Target, the self-protective colicin-like immunity protein from Nocardiopsaceae (possibly one domain of it): MSSAPVAPYVELCRQFVRGGMTASCFESLFLVMYKSEMRELESHYSDMAELFWAVDAYCPDPDIRDSSDLDEEQLRSAARGFVEAVQGEV

Starting nanobody, numbered sequentially along the chain: EVQLVESGGGLVQAGGSLRLFCAASGFTLSDYNVAWLRQAPGKRREWVALISDLGFPFYADSVKDRFTISRDNAKNTVSLQMNSLKPEDTAIYFCARKDSSGKRLWGQGTQVTVSS

Predicted starting complex, target first:
Amino acid sequence: MSSAPVAPYVELCRQFVRGGMTASCFESLFLVMYKSEMRELESHYSDMAELFWAVDAYCPDPDIRDSSDLDEEQLRSAARGFVEAVQGEV
Amino acid sequence: EVQLVESGGGLVQAGGSLRLFCAASGFTLSDYNVAWLRQAPGKRREWVALISDLGFPFYADSVKDRFTISRDNAKNTVSLQMNSLKPEDTAIYFCARKDSSGKRLWGQGTQVTVSS
């Protein structure tokens, strides 16, 4: 019974929260990481679900952004929430 | 012309079940993440469930273990099985998909009413 580790997603989120990458880069890396993984996540399924929703809802263009979509700061807030839920850190 | 149409809403007693459908026309729905959101009177629209373009389901904490999202690629639909319904599940339910530009296509919504 093999499961996917959560730690790489936590580290990706930490880098984005700390300003180490753009929101576009974060989105791209998150999706590549997620789509290349064929196993279920080891833990924190509900936290990952909220994060995946936030990534799906992220829209950088205010002229296209729907009222239920997220801007960059809202996406960063979601990433921070994920780190806190998994590791209790900012 | 591209469209999403929700159906299956209605009135049900608490503890009951309903199955909602989201049918796509003019495009292939399996190419997209598809989300269900709901809006109760006087509240913001909130996400309920999402099924990725790879078929992985995600659920809001409030509906996890009660709702099941699934795809039927042959019928070009996504469905939401809602079990153990509660009065707080009362809302207009919308399905949506986001294209590569970030623009969402919405259905018109279907009313779900859960009486106590």

All structures and effects on binding here are computed predictions, at best reasonable guesses, and none was measured.

## Variant 1: L50M/K98S

The verdict on L50M/K98S was greatly reduced predicted binding. In the starting nanobody, Leu50 of CDR2 lay against the target's Phe52, Trp53 and Asp56. Lys98 of CDR3 hydrogen-bonded to the backbone of target residues Asp56, Ala57 and Tyr58 and formed a salt bridge with Asp69.

The variant could not be placed reliably on the target. Serine lacks lysine's reach and charge, and methionine is more flexible than leucine, so either swap could have been responsible. Both were dropped.

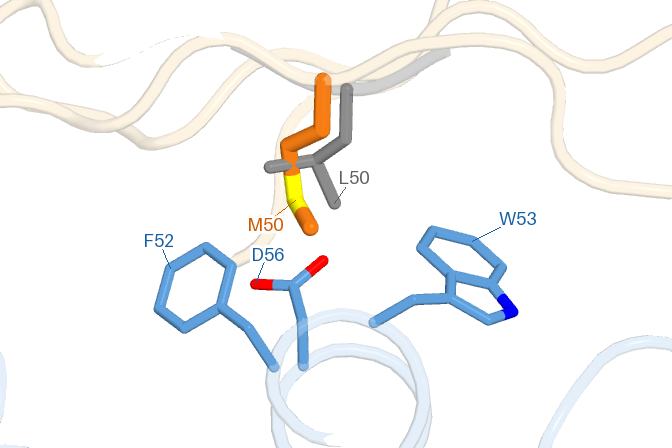
L50M beside the target's Phe52, Trp53 and Asp56, with the old side chain gray, the new one orange and target residues blue. Here and below, any dashes link polar atoms that lie close in one sampled model; only those that persist from model to model count as bonds in the text.

## Variant 2: S52T/K98R

For S52T/K98R, predicted binding was lower than for the starting design. Threonine at CDR2 position 52 made fuller contact with the target's Tyr34 and Phe52, which serine had only grazed. The binder's Arg98 kept the salt bridge to Asp69 but lost the backbone hydrogen bond to the target's Tyr58 and the packing against Ala57.

Arginine's broad, flat tip may fit this stretch of backbone less well than lysine's compact amine. Neither swap was kept.

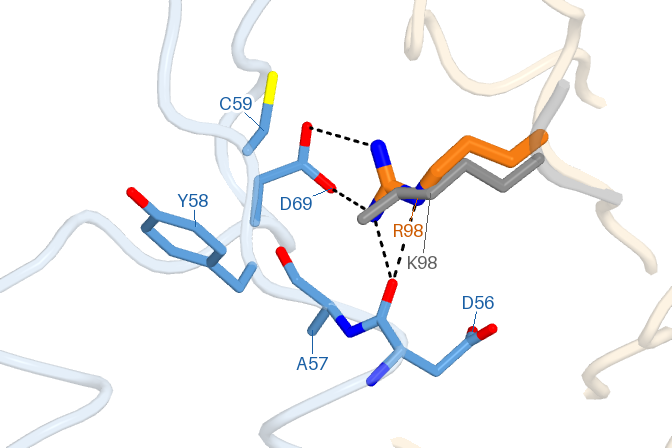
K98R with the target's Asp56, Ala57, Tyr58, Cys59 and Asp69.

## Variant 3: G102N/R104K

Applied to the starting design, G102N/R104K was predicted to disfavor binding strongly. In CDR3, Gly102 had skimmed the target's Cys59, Ile64 and Asp69, while Arg104 had rested on Trp53 and formed salt bridges with Asp56 and Asp69.

No dependable complex emerged, and the pair was discarded. Lysine keeps the charge but may not span the acidic side chains as arginine can. Replacing glycine could also have crowded the loop.

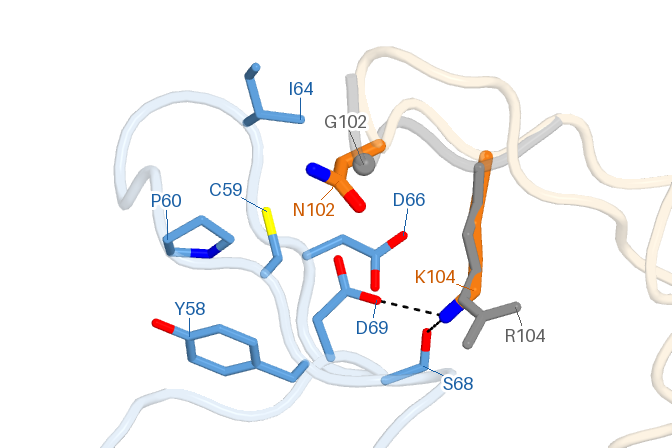
G102N/R104K near the target's Cys59, Ile64, Asp66 and Asp69.

## Variant 4: L50E/F58W

L50E/F58W amounted to a large downgrade in predicted binding, and was not kept. The binding arrangement was too uncertain to read. Glutamate in place of the binder's Leu50 would put a negative charge against the target's aromatic Phe52 and Trp53, close to the like-charged Asp56. Tryptophan would add bulk where CDR2's Phe58 already met the target's Tyr34, Ala49 and Phe52. Charge and crowding are both plausible causes.

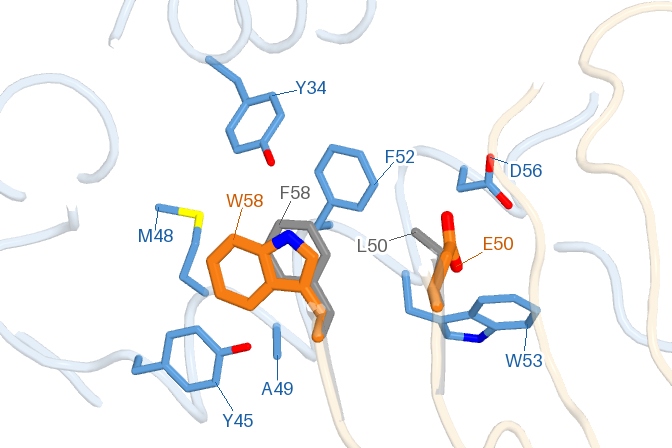
L50E/F58W laid onto the earlier design's pose, with the target's Tyr34, Ala49, Phe52, Trp53 and Asp56.

## Variant 5: S52F/F56W

In the S52F/F56W variant, the modelled interaction with the target was weakened. The new phenylalanine at binder position 52 pressed against the target's Tyr34 and Phe52, and Trp56, also in CDR2, reached beyond Tyr34 to the target's Leu41. The binder's Leu54 gained contact with Tyr34, while its Phe58 lost it.

The added contacts do not explain the decline, though larger rings may have strained the loop. The starting design remained the best so far.

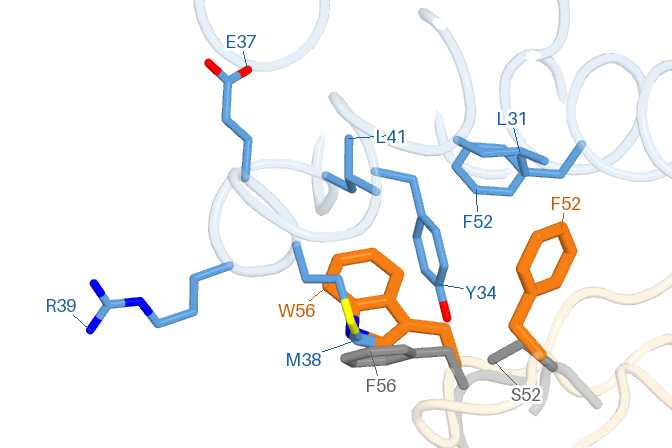
S52F/F56W among the target's Leu31, Tyr34, Leu41 and Phe52.

## Variant 6: L54I/F58L

The verdict on L54I/F58L was improved predicted binding. The binder's Ile54 lay along the target's Lys35, as leucine had. Leu58 kept the contacts with the target's Ala49 and Phe52 but traded Tyr34 for Tyr45. Nearby, the binder's Tyr59 gained a backbone hydrogen bond to Tyr45, and its Asp61 settled against the target's Ser46.

The smaller side chain at 58 may have let this strand sit closer to the target's helix, although the credit belongs to the pair. The gain came despite the binder's Lys98 losing its salt bridge to Asp69. Both swaps were carried forward.

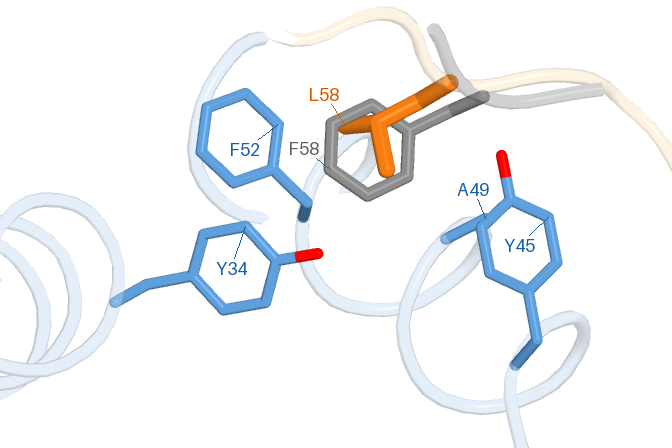
F58L with the target's Tyr34, Tyr45, Ala49 and Phe52.

## Variant 7: L50Q/G102D

For L50Q/G102D, predicted binding was far lower than for the best design so far. The variant found no trustworthy position on the target and was set aside. Glutamine would bring a polar amide to the aromatic surface covered by the binder's Leu50. Aspartate at CDR3 position 102 would add both bulk and negative charge near the target's Asp69. Either mismatch could account for the loss.

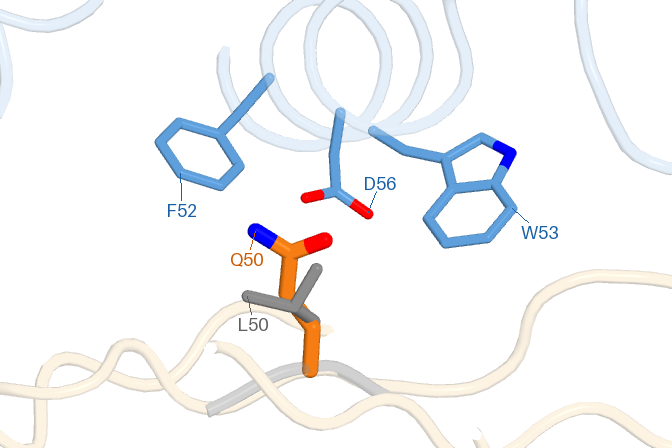
L50Q laid onto the earlier design's pose, beside the target's Phe52, Trp53 and Asp56.

## Variant 8: P57T/Y59L

Applied to the best design so far, P57T/Y59L favored binding in the prediction. Threonine at CDR2 position 57 only brushed the target's Tyr45, as proline had. The binder's Leu59 kept the backbone hydrogen bond to that tyrosine.

With the contacts essentially unchanged, they offer no explanation. Removing proline's constraint or tyrosine's bulk may have eased the strand's fit. Both swaps joined L54I/F58L in the best design so far.

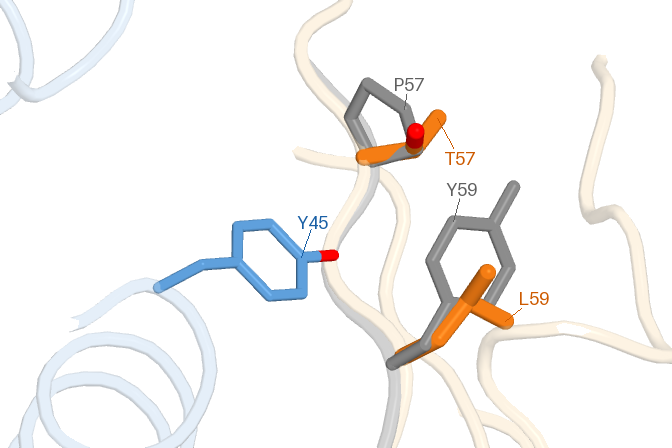
P57T/Y59L next to the target's Tyr45.

## Variant 9: I54F/L58F

I54F/L58F was a downgrade to expected binding. The binder's Phe54 spread from the target's Lys35 onto Tyr34 and Phe52, and the restored Phe58 again touched Tyr34 instead of Tyr45. Meanwhile the binder's Asp53 lost its salt bridge to Lys35, its Phe56 left the target's Phe52, and its Ala35 left Trp53.

The added rings seem to have gained contacts at their neighbors' expense. Ile54 and Leu58 were retained.

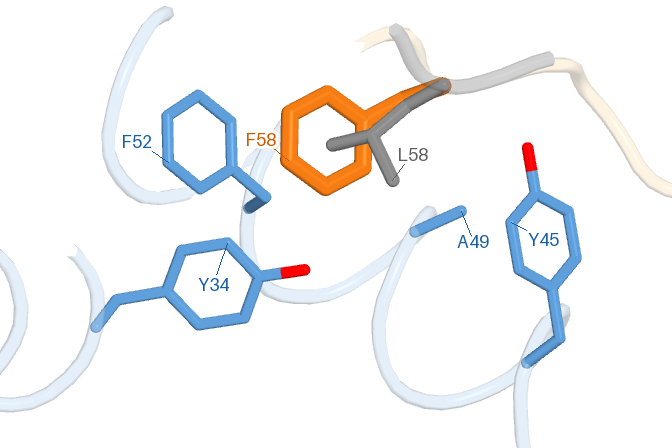
L58F with the target's Tyr34, Tyr45, Ala49 and Phe52.

## Variant 10: A35S/R104Q

In the A35S/R104Q variant, the predicted interaction was greatly weakened. No credible complex was obtained, and neither swap was kept. Ala35 of CDR1 had sat against the target's Trp53, where serine would introduce a hydroxyl. Glutamine cannot form the salt bridges that the binder's Arg104 made with Asp56 and Asp69. Losing that charge seems the more serious chemical change, but this pair alone could not show it.

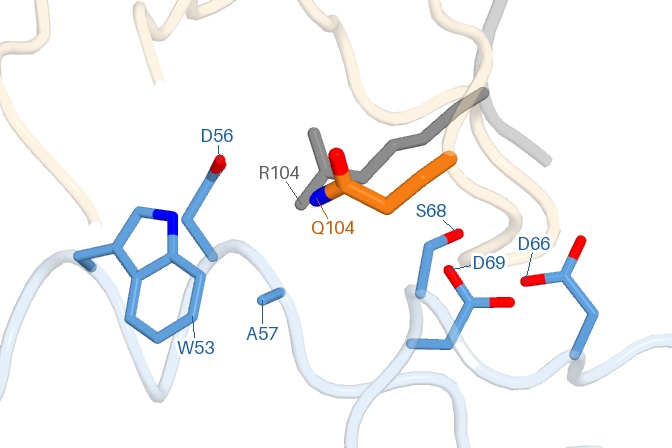
R104Q with the target's Trp53, Asp56, Asp66 and Asp69.

## Variant 11: F56I/K98H

The verdict on F56I/K98H was reduced predicted binding. The binder's Phe56 had covered the target's Tyr34, Lys35 and Phe52, and isoleucine no longer reached Phe52. His98 hydrogen-bonded to the target's Asp69 but gave up lysine's bonds to the backbone of Asp56 and Tyr58.

The binder's Arg104 also left Trp53, picking up the target's Asp66 and Ser68. These new contacts apparently did not make up for what the shorter side chains lost, and the variant was dropped.

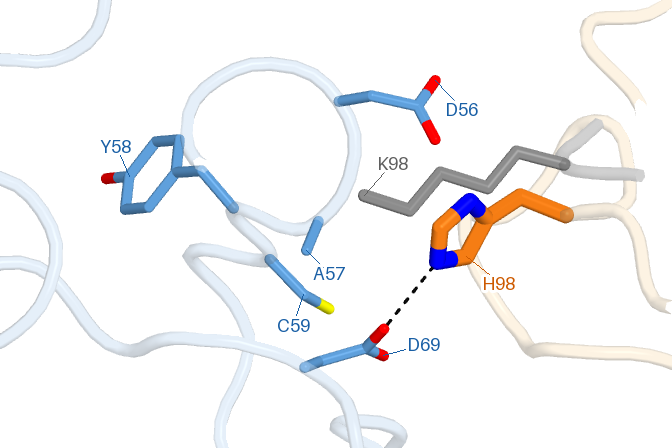
K98H with the target's Asp56, Ala57, Tyr58, Cys59 and Asp69.

## Variant 12: A35S/L59H

For A35S/L59H, computed binding was lower, and the pair was not adopted. The binder's Ser35 still touched the target's Trp53. His59 lost the backbone hydrogen bond to the target's Tyr45 and made only glancing contact with Ala49, while the binder's Lys98 slipped off Ala57.

The lost hydrogen bond may have contributed. Because the complex held together with Ser35, this result also suggested that R104Q was the larger problem in variant 10.

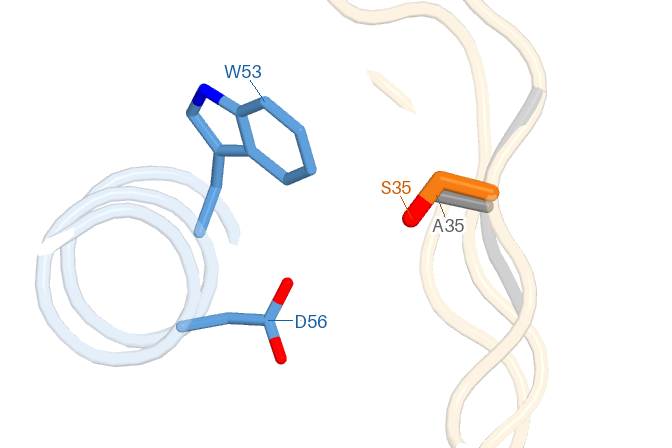
A35S beside the target's Trp53 and Asp56.

## Variant 13: F56L/D99L

Applied to the best design so far, F56L/D99L was predicted to disfavor binding. The binder's Leu56 retained only Tyr34 of the target, losing Lys35 and Phe52. Its Leu58 lost contact with Tyr45, though Thr57 gained a backbone hydrogen bond there.

CDR3 position 99 had no lasting contact with the target as either aspartate or leucine. That points toward the missing ring at 56, although an indirect effect on CDR3 remains possible. Both swaps were discarded.

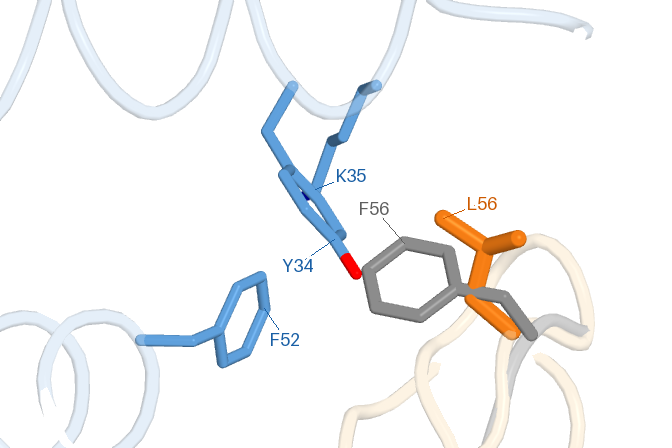
F56L with the target's Tyr34, Lys35 and Phe52.

## Variant 14: I54L/K98I

I54L/K98I was a severe downgrade to predicted binding. The nanobody docked differently, with its Leu54 just grazing the target's Gly20 and its Ile98 lying against Val32.

Leucine at 54 had been compatible with the original arrangement in the starting design, so K98I is the likelier cause. Isoleucine's side chain cannot donate the hydrogen bonds that lysine made to the target's backbone. The variant was not kept.

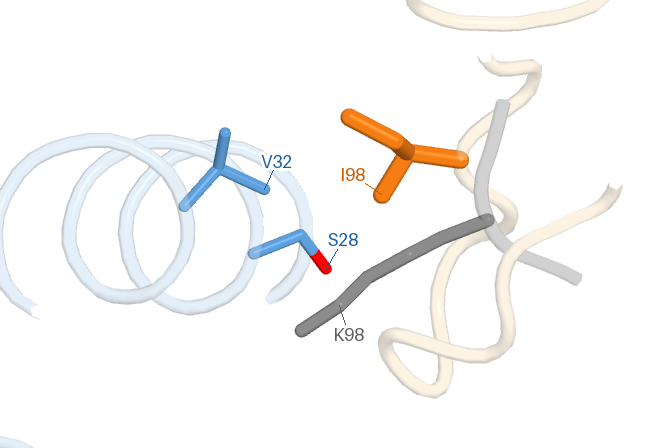
K98I with the old binder laid onto the new pose, near the target's Ser28 and Val32.

## Variant 15: F56E/L58Y

In the F56E/L58Y variant, the modelled interaction was much weakened. The binder's Glu56 touched only Tyr34, leaving the target's Lys35 and Phe52, and formed no salt bridge with that lysine. Tyrosine at binder position 58 met the target's Tyr34, Met48, Ala49 and Phe52 but lost Tyr45, much as phenylalanine had.

The binder's Ser52 gained a hydrogen bond to Tyr34, while its Ala35 came away from Trp53. A charge on a largely nonpolar patch and a ring at 58 may both have hurt, and neither was carried forward.

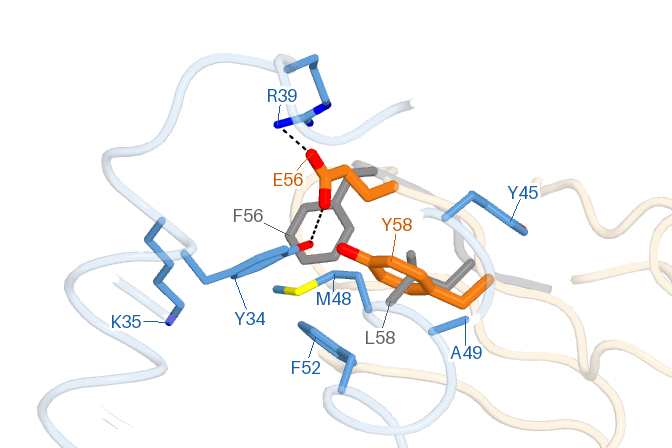
F56E/L58Y among the target's Tyr34, Lys35, Tyr45, Met48, Ala49 and Phe52.

## Variant 16: A35M/L59Y

The verdict on A35M/L59Y was greatly reduced predicted binding. The binder's Met35 met the target's Asp56 instead of Trp53. Around it, the binder's Asn33 lost its hydrogen bond to Asp56, Leu37 lost contact with Trp53, and Trp47 lost its hydrogen bond to Glu50.

The restored Tyr59 kept the backbone bond to the target's Tyr45 and had been tolerated earlier. Methionine therefore probably did most of the damage, by wedging apart a close-fitting region. The pair was dropped.

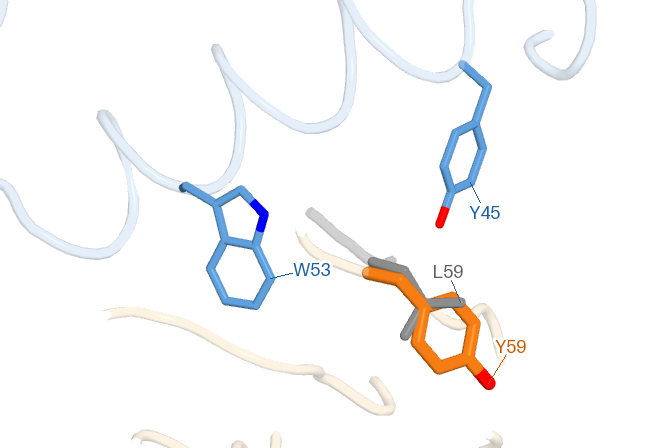
L59Y with the target's Tyr45 and Trp53.

## The final design

The best design overall was variant 8, carrying L54I/P57T/F58L/Y59L, all in CDR2. Its predicted binding was far better than that of the start, with moderate confidence in the modelled interface.

Final sequence: EVQLVESGGGLVQAGGSLRLFCAASGFTLSDYNVAWLRQAPGKRREWVALISDIGFTLLADSVKDRFTISRDNAKNTVSLQMNSLKPEDTAIYFCARKDSSGKRLWGQGTQVTVSS

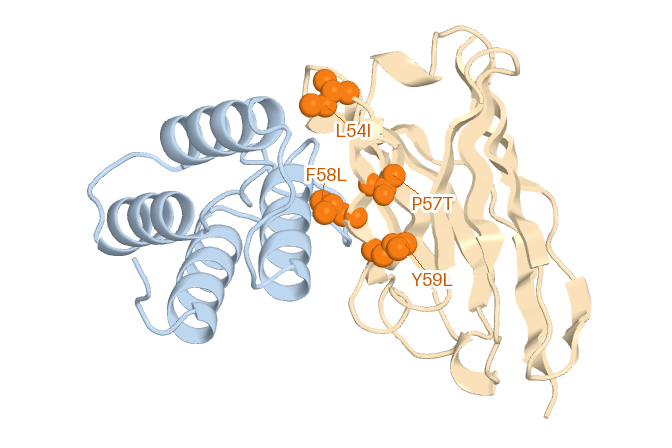
The final complex, with the target pale blue, the binder pale orange and the side chains that differ from the start as orange spheres.

## What the predictions favor

Because swaps came in pairs, preferences at single positions are inferences. The predictions favor a close, nonpolar cover over the target's helical face around Phe52 and Trp53, supplied by the binder's Ala35, Leu37, Trp47 and Leu50. Position 35 did best small, and no replacement for Leu50 appeared in a reliable complex.

Toward the target's Tyr34, Lys35 and Tyr45, they favor a phenylalanine at binder position 56 flanked by aliphatic Ile54 and Leu58, along with the Thr57/Leu59 pair and a backbone hydrogen bond from 59 to Tyr45. Polar contacts worth preserving run from binder Asn33 to target Asp56, Trp47 to Glu50, Asp53 to Lys35, Asp61 to Ser46 and Trp106 to Asp66.

At the target's acidic edge, they favor long, positive CDR3 side chains: Lys98 to reach the backbone of Asp56 and Tyr58, and Arg104 to pair with Asp56 and Asp69. Even variants that kept the charge while exchanging lysine and arginine fared worse. The predictions argue against polar or charged groups at binder positions 50 and 56, added bulk at 35, 52 and 102, and aromatic rings at 54 and 58, even where these create new contacts.